Biochemist: Which surface does this nanobody cover on its target, a PilZ domain-containing protein from Sphingomonas?

The target sequence is MASSAEHLGKAALRSEPRQGVLLDATVKAYRAAPLAAAVIDLSTGGAMLAADTSALHKGDEIVLDAAGKQIVATVAWSNESFFGLAFHRRLDDREMSWLKRVGRA

The starting binder is QVKLEESGGGSVQAGGSLRLSCAASGHTSYKILWGWFRQVPGKEREGVARIITIIGSPWYADSVRDRFTISQDNAKNTVYLQMNSLKLEDTAIYYCTLIYFDDIGDGDIYKVWGQGTQVTVSS

In silico complex, binder last:
Amino acid sequence: MASSAEHLGKAALRSEPRQGVLLDATVKAYRAAPLAAAVIDLSTGGAMLAADTSALHKGDEIVLDAAGKQIVATVAWSNESFFGLAFHRRLDDREMSWLKRVGRA
Amino acid sequence: QVKLEESGGGSVQAGGSLRLSCAASGHTSYKILWGWFRQVPGKEREGVARIITIIGSPWYADSVRDRFTISQDNAKNTVYLQMNSLKLEDTAIYYCTLIYFDDIGDGDIYKVWGQGTQVTVSS
Repeated sequence: MASSAEHLGKAALRSEPRQGVLLDATVKAYRAAPLAAAVIDLSTGGAMLAADTSALHKGDEIVLDAAGKQIVATVAWSNESFFGLAFHRRLDDREMSWLKRVGRA
Repeated sequence: QVKLEESGGGSVQAGGSLRLSCAASGHTSYKILWGWFRQVPGKEREGVARIITIIGSPWYADSVRDRFTISQDNAKNTVYLQMNSLKLEDTAIYYCTLIYFDDIGDGDIYKVWGQGTQVTVSS
């Protein structure tokens, strides 16, 4: 039988449902090289991403560049393969719809 | 329900090569990350390699870097581990893993493990 499913990441506490996406992105801290990442879920207040997280630390301020949008965020948590972002502002319905549409697999 | 089936394990002399395969069956909306782990009986399971599907960026444990190569074939729902220059210490049970999204029900991210395939390296 398959192993029990488990939720693999922690995002910032959210009041909104999480939305699955698969979307190429770049994460960039001030004066750092851009880091390639994949957005794998999304809410109005944050996102979970996959990347090589060796240079990311909780509390880092970064710009998420995805689907032509630049979103300022703080790294809320990280582990070796995943990290969570807390957005500095909530995304509106139009932004959410756009990101979900581009990030449909 | 997603299932993983490993193949390609076996016995080989030191310095030899093996290629492991792991095929996913069952429904996913999208696959996120393939991984290979290994375990020697009596020791903790250790990560060997992983690849993020959409980026294609691999990661390797230091003990296998430059000898092992992870790759994927998305059309076949399959991940591979090419193991070259094998050493006695590479003897272990090798497990593949998949992290995926499934929109059945509430939609969420899941992790599944294969049953493992034995690799034995002898001198």

Structural biologist: It covers strands around target L23, A38, I40 and F82, loops at G20–L22 and E80–S81, and part of the N-terminal helix. Numbering is sequential along each chain, with no antibody scheme. All structures and outcomes here are model predictions, untested by experiment. The parent is the best design so far.

Biochemist: In the first round, where does R50L land relative to the parent?

Structural biologist: Far below it, by prediction. Binder R50, in CDR2, hydrogen-bonds to target S81 and the backbone of E80. Leucine's side chain cannot make those bonds, which probably explains why no reliable pose emerges.

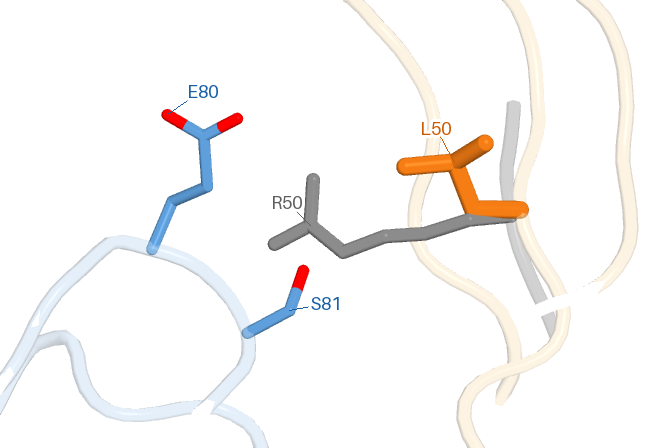
R50L overlaid on the parent's pose near target E80 and S81, with the old side chain gray, the new one orange and target residues blue. Throughout, dashed lines are the polar contacts of just the one model drawn; the discussion ignores those that don't recur across predictions.

Biochemist: Is predicted binding stronger or weaker with Y110G and V112E?

Structural biologist: Weaker. In CDR3, Y110 rests on target A5, while V112 grazes target S3. Glycine loosens the backbone and glutamate adds charge, but with the pose uncertain, neither can be singled out.

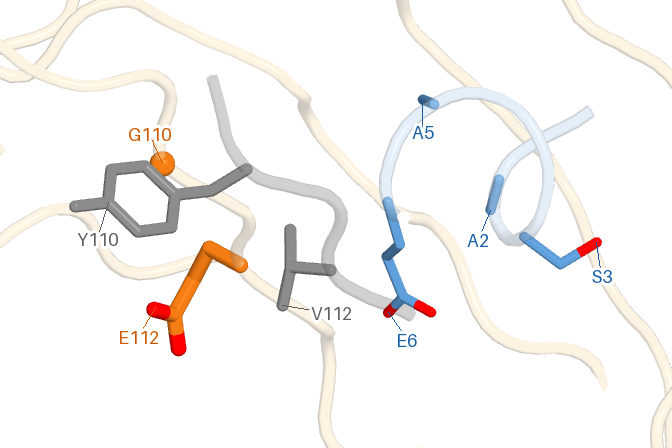
Y110G and V112E near target A2, S3, A5 and E6.

Biochemist: Do I54V and F101P disrupt association?

Structural biologist: Yes, in the model. CDR2's I54 nestles against target L22, L23, D24 and A38, and CDR3's F101 lies on target G20. Both replacements are smaller and may cover less surface, though the variant has no dependable pose to check.

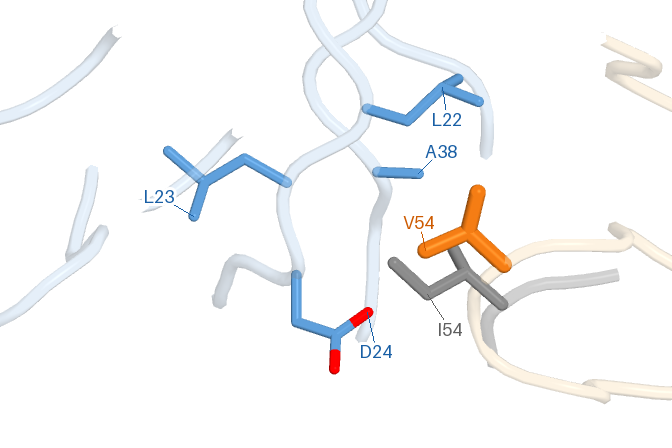
I54V beside target L22, L23, D24 and A38.

Biochemist: How does D108S with K111R fare?

Structural biologist: It is predicted to fare worse. In CDR3, D108 brushes target H7 and K111 leans on target L8. Arginine keeps the positive charge, and serine removes a negative one. The pose becomes uncertain, and these contacts don't explain why.

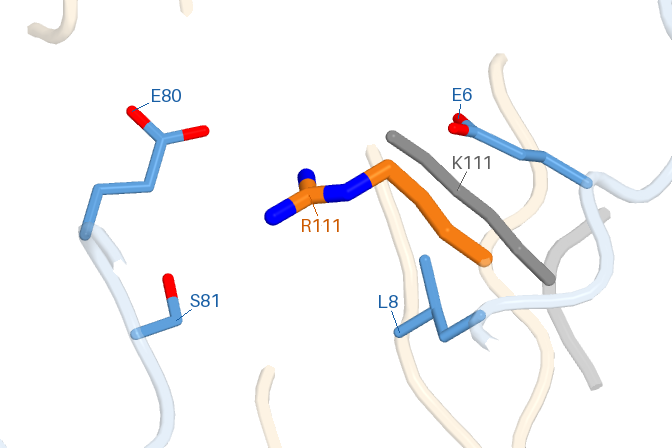
K111R with target E6, L8, E80 and S81.

Biochemist: Do I55E and F101V make it bind better?

Structural biologist: No, predicted binding is far worse, without a convincing pose. CDR2's I55 covers target A36, A37 and A38, a nonpolar stretch that plausibly suits a carboxylate poorly. Valine also removes the ring over target G20, so either could be responsible.

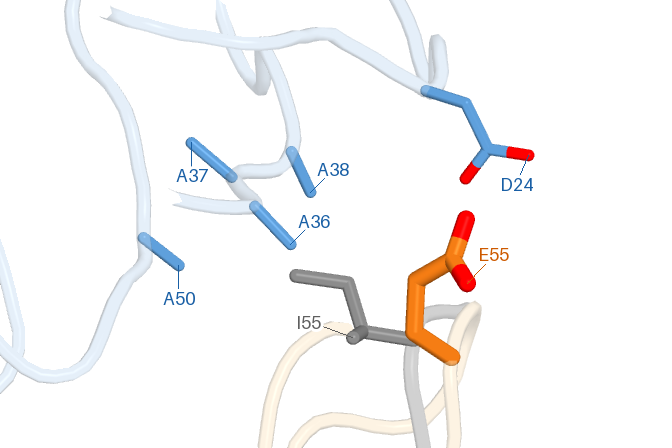
I55E overlaid on the parent's pose near target D24, A36, A37, A38 and A50.

Biochemist: Is R50F with I54F beneficial, detrimental or neutral?

Structural biologist: Strongly detrimental in the prediction, and the placement is unresolved. Phenylalanine cannot replace R50's hydrogen bonds, and a ring at 54 may crowd target L22 and A38. Losing the arginine could be enough by itself.

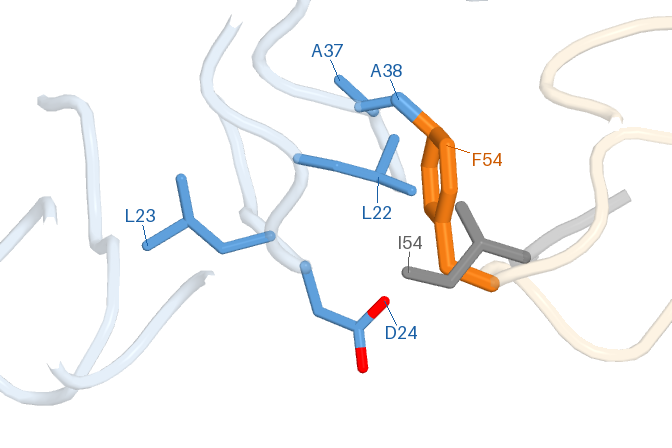
I54F among target L22, L23, D24, A37 and A38.

Biochemist: Where does I32M land?

Structural biologist: Below the parent, as computed. CDR1's I32 sits against target I40. Methionine is also hydrophobic, yet gives no reliable pose, suggesting that isoleucine's compact, branched shape matters.

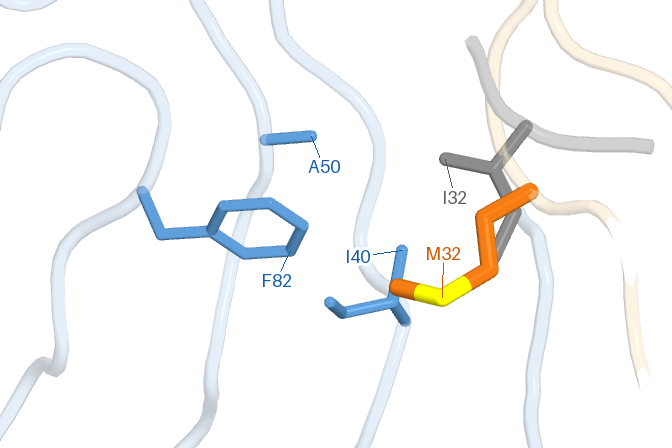
I32M near target I40, A50 and F82.

Biochemist: Stronger or weaker with Y30E?

Structural biologist: Much weaker, the model predicts. CDR1's Y30 lies across target G20, V21 and L22 and hydrogen-bonds to the backbone of V21 and I40. Glutamate lacks that broad ring and its hydroxyl, a likely reason the pose becomes uncertain.

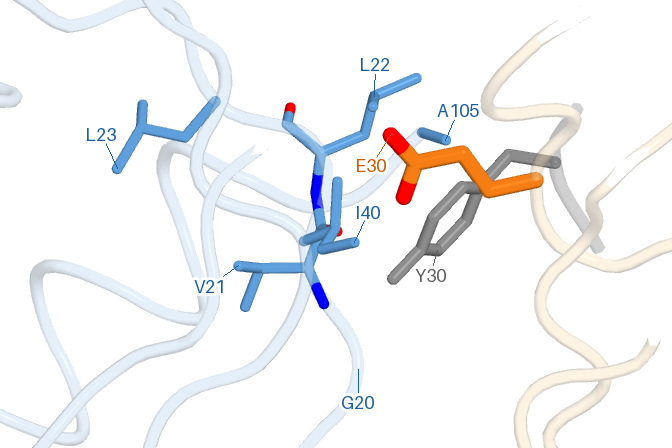
Y30E overlaid on the parent's pose near target G20, V21, L22, L23, I40 and A105.

Biochemist: Do Y30I and R50G disrupt association?

Structural biologist: Yes, predicted association is severely disrupted, with no trustworthy pose. Isoleucine stays hydrophobic but loses tyrosine's ring and hydroxyl, while glycine removes the side chain reaching target E80 and S81. Their shares can't be separated.

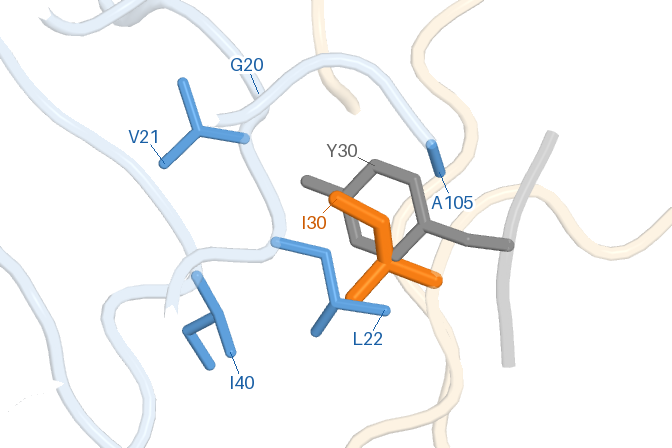
Y30I overlaid on the parent's pose near target G20, V21, L22, I40 and A105.

Biochemist: How does I52R with I54L fare?

Structural biologist: Worse, by prediction. CDR2's I52 contacts target A50 and A51, small residues that may not accommodate a long, charged arginine. Leucine shifts the branch point at 54. No clear pose emerges, and the parent remains the starting design.

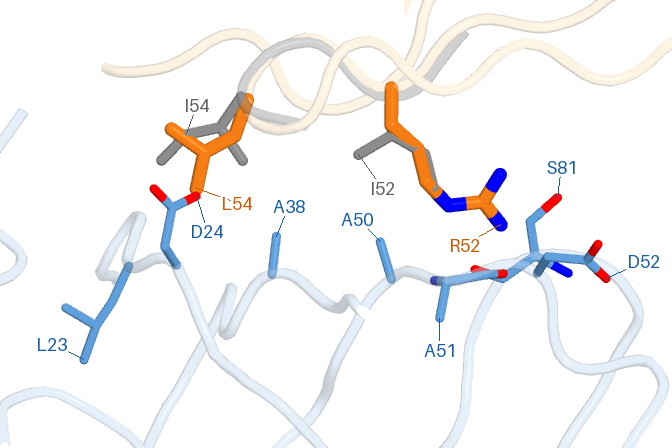
I52R and I54L overlaid on the parent's pose near target L23, D24, A38, A50, A51, D52 and S81.

Biochemist: Does G105D make it bind better?

Structural biologist: Yes, predicted binding rises greatly, and this becomes the parent. CDR3's G105 has no lasting contact, whereas aspartate forms a salt bridge with target R104, probably anchoring the loop. CDR2 shifts too: I55 gains target D24, and W59 gains target A51 and D52. Binder I52 leaves target A50 and A51, and R50 loses its bond to the E80 backbone.

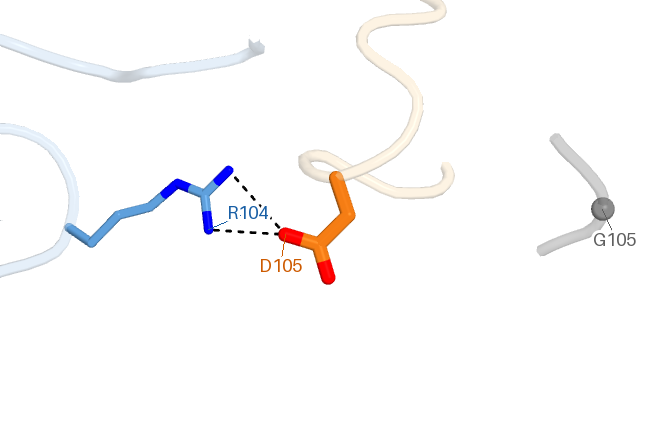
G105D and target R104, with the old binder overlaid on the new pose.

Biochemist: Which label suits K31P with G107L?

Structural biologist: Beneficial, in the model, so both carry forward. CDR1 position 31 only grazes target L22, before and after. CDR3's G107 skims target G9, K10 and G20, while leucine settles against target R18, perhaps using the arginine's nonpolar stem. Binder Y30 and F101 gain packing on target L22, and F101 leaves V21. Neither mutation is tested alone.

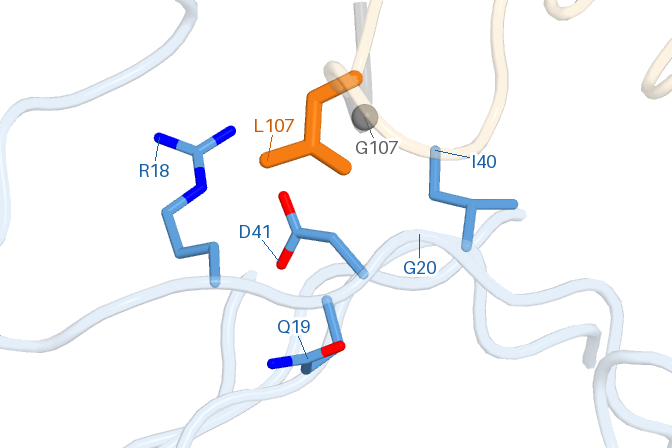
G107L near target R18, Q19, G20, I40 and D41.

Biochemist: Where does D106E with K111E land?

Structural biologist: Above the parent in the prediction, and it takes over. In CDR3, D106 has no steady partner, but E106 makes a backbone hydrogen bond with target K10, which L107 now touches too. Like the lysine, E111 keeps a backbone bond with target E6 and contact with L8, despite bringing like charges together. Binder V112 gains target S4. However, R50 loses the parent's salt bridge to target E80, and binder I104 and D108 lose hydrogen bonds to target R104 and H7, respectively. The contacts don't clearly explain the gain.

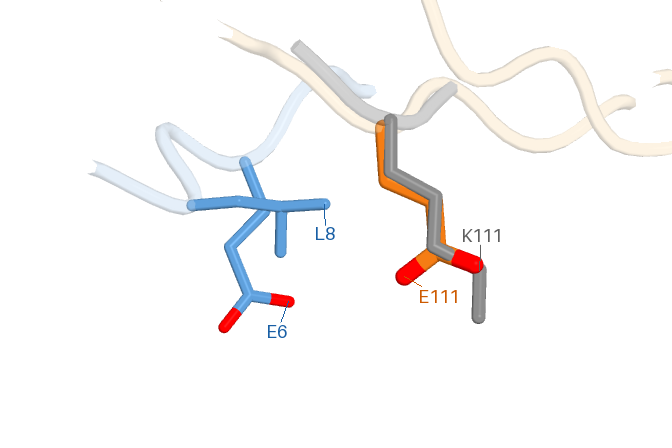
K111E beside target E6 and L8.

Biochemist: Stronger or weaker with T53V and Y110E?

Structural biologist: Predicted stronger, making this the parent. CDR2 position 53 has no steady contact either way. Y110, by now against target E6 and H7, becomes a glutamate that just brushes A5, so the ring appears dispensable. R50 regains its salt bridge with target E80, which may help, although I99 leaves target L8, and E106 and L107 leave target K10. Credit belongs to the pair.

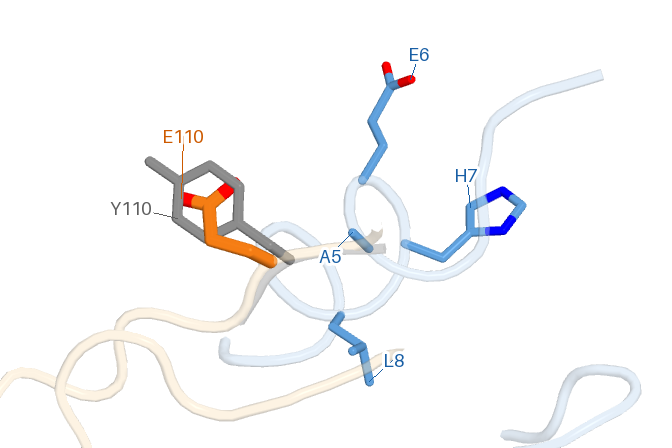
Y110E near target A5, E6, H7 and L8.

Biochemist: Do W59H and I104Y disrupt association?

Structural biologist: Yes, severely, as modelled. CDR2's W59 spans target A51, D52 and S81, while histidine reaches only D52. CDR3's I104 touches target G20, V21 and R104; tyrosine keeps these and adds L22 and hydrogen bonds to the G20 and V21 backbone. Binder R50 also regains the E80 backbone, and I52 regains target A51. Added contacts don't guarantee improvement: losing tryptophan's broad face may be costly, or tyrosine may strain the loop.

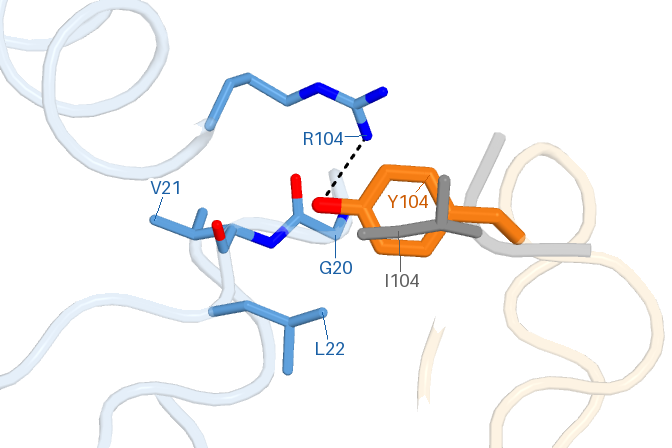
I104Y among target G20, V21, L22 and R104.

Biochemist: How does R50I fare?

Structural biologist: Far worse, by prediction, with no credible pose. Isoleucine offers neither the salt bridge to target E80 nor the hydrogen bond to S81. Every replacement tried here removes that polar reach, which suggests the site depends on it.

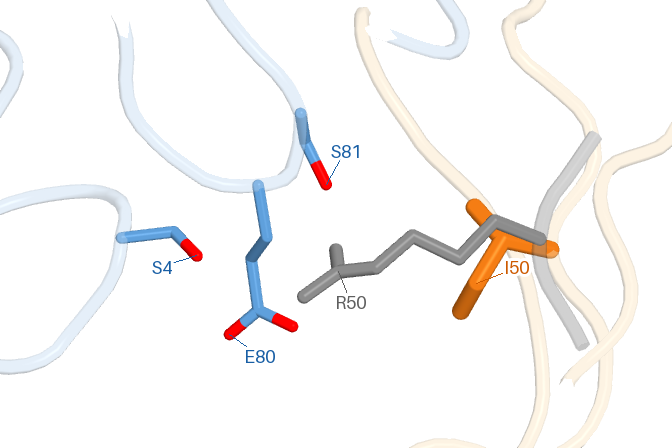
R50I overlaid on the parent's pose near target S4, E80 and S81.

Biochemist: Which design is best overall?

Structural biologist: The one carrying K31P, T53V, G105D, D106E, G107L, Y110E and K111E. It is predicted to be far better than the start, with a confidently modelled interface.

Its sequence is QVKLEESGGGSVQAGGSLRLSCAASGHTSYPILWGWFRQVPGKEREGVARIIVIIGSPWYADSVRDRFTISQDNAKNTVYLQMNSLKLEDTAIYYCTLIYFDDIDELDIEEVWGQGTQVTVSS

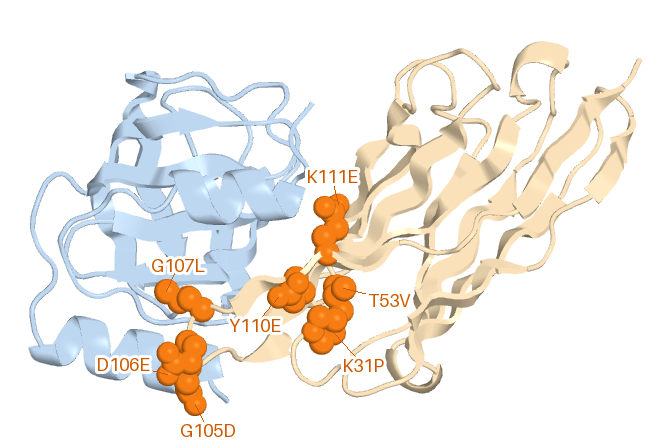
The whole final complex, with the target pale blue, the binder pale orange and side chains differing from the start as orange spheres.

Biochemist: So what does this target want from a binder?

Structural biologist: The predictions favor a hydrophobic center with two charge pairs: binder R50 with target E80, and binder D105 with target R104. In the center, they favor tyrosine at binder 30 against target L22, isoleucine at 32 against I40, and isoleucines at 52, 54 and 55 over the alanine-rich strands. Binder L33 and I99 cover target F82, though neither is varied.

The favored design also has W59 over target A51, D52 and S81, F101 and I104 over target G20, and L107 against target R18. Its E111 ends up hydrogen-bonded to target S3 and the S4 backbone. Evidence for these positions, and for 52, 54 and 55, comes only from paired mutations.

The predictions argue most clearly against nonpolar residues at binder 50, glutamate at 30 and methionine at 32. More tentatively, they discourage adding charge at 52 or 55, reshaping 54, and shrinking the rings at 59 or 101.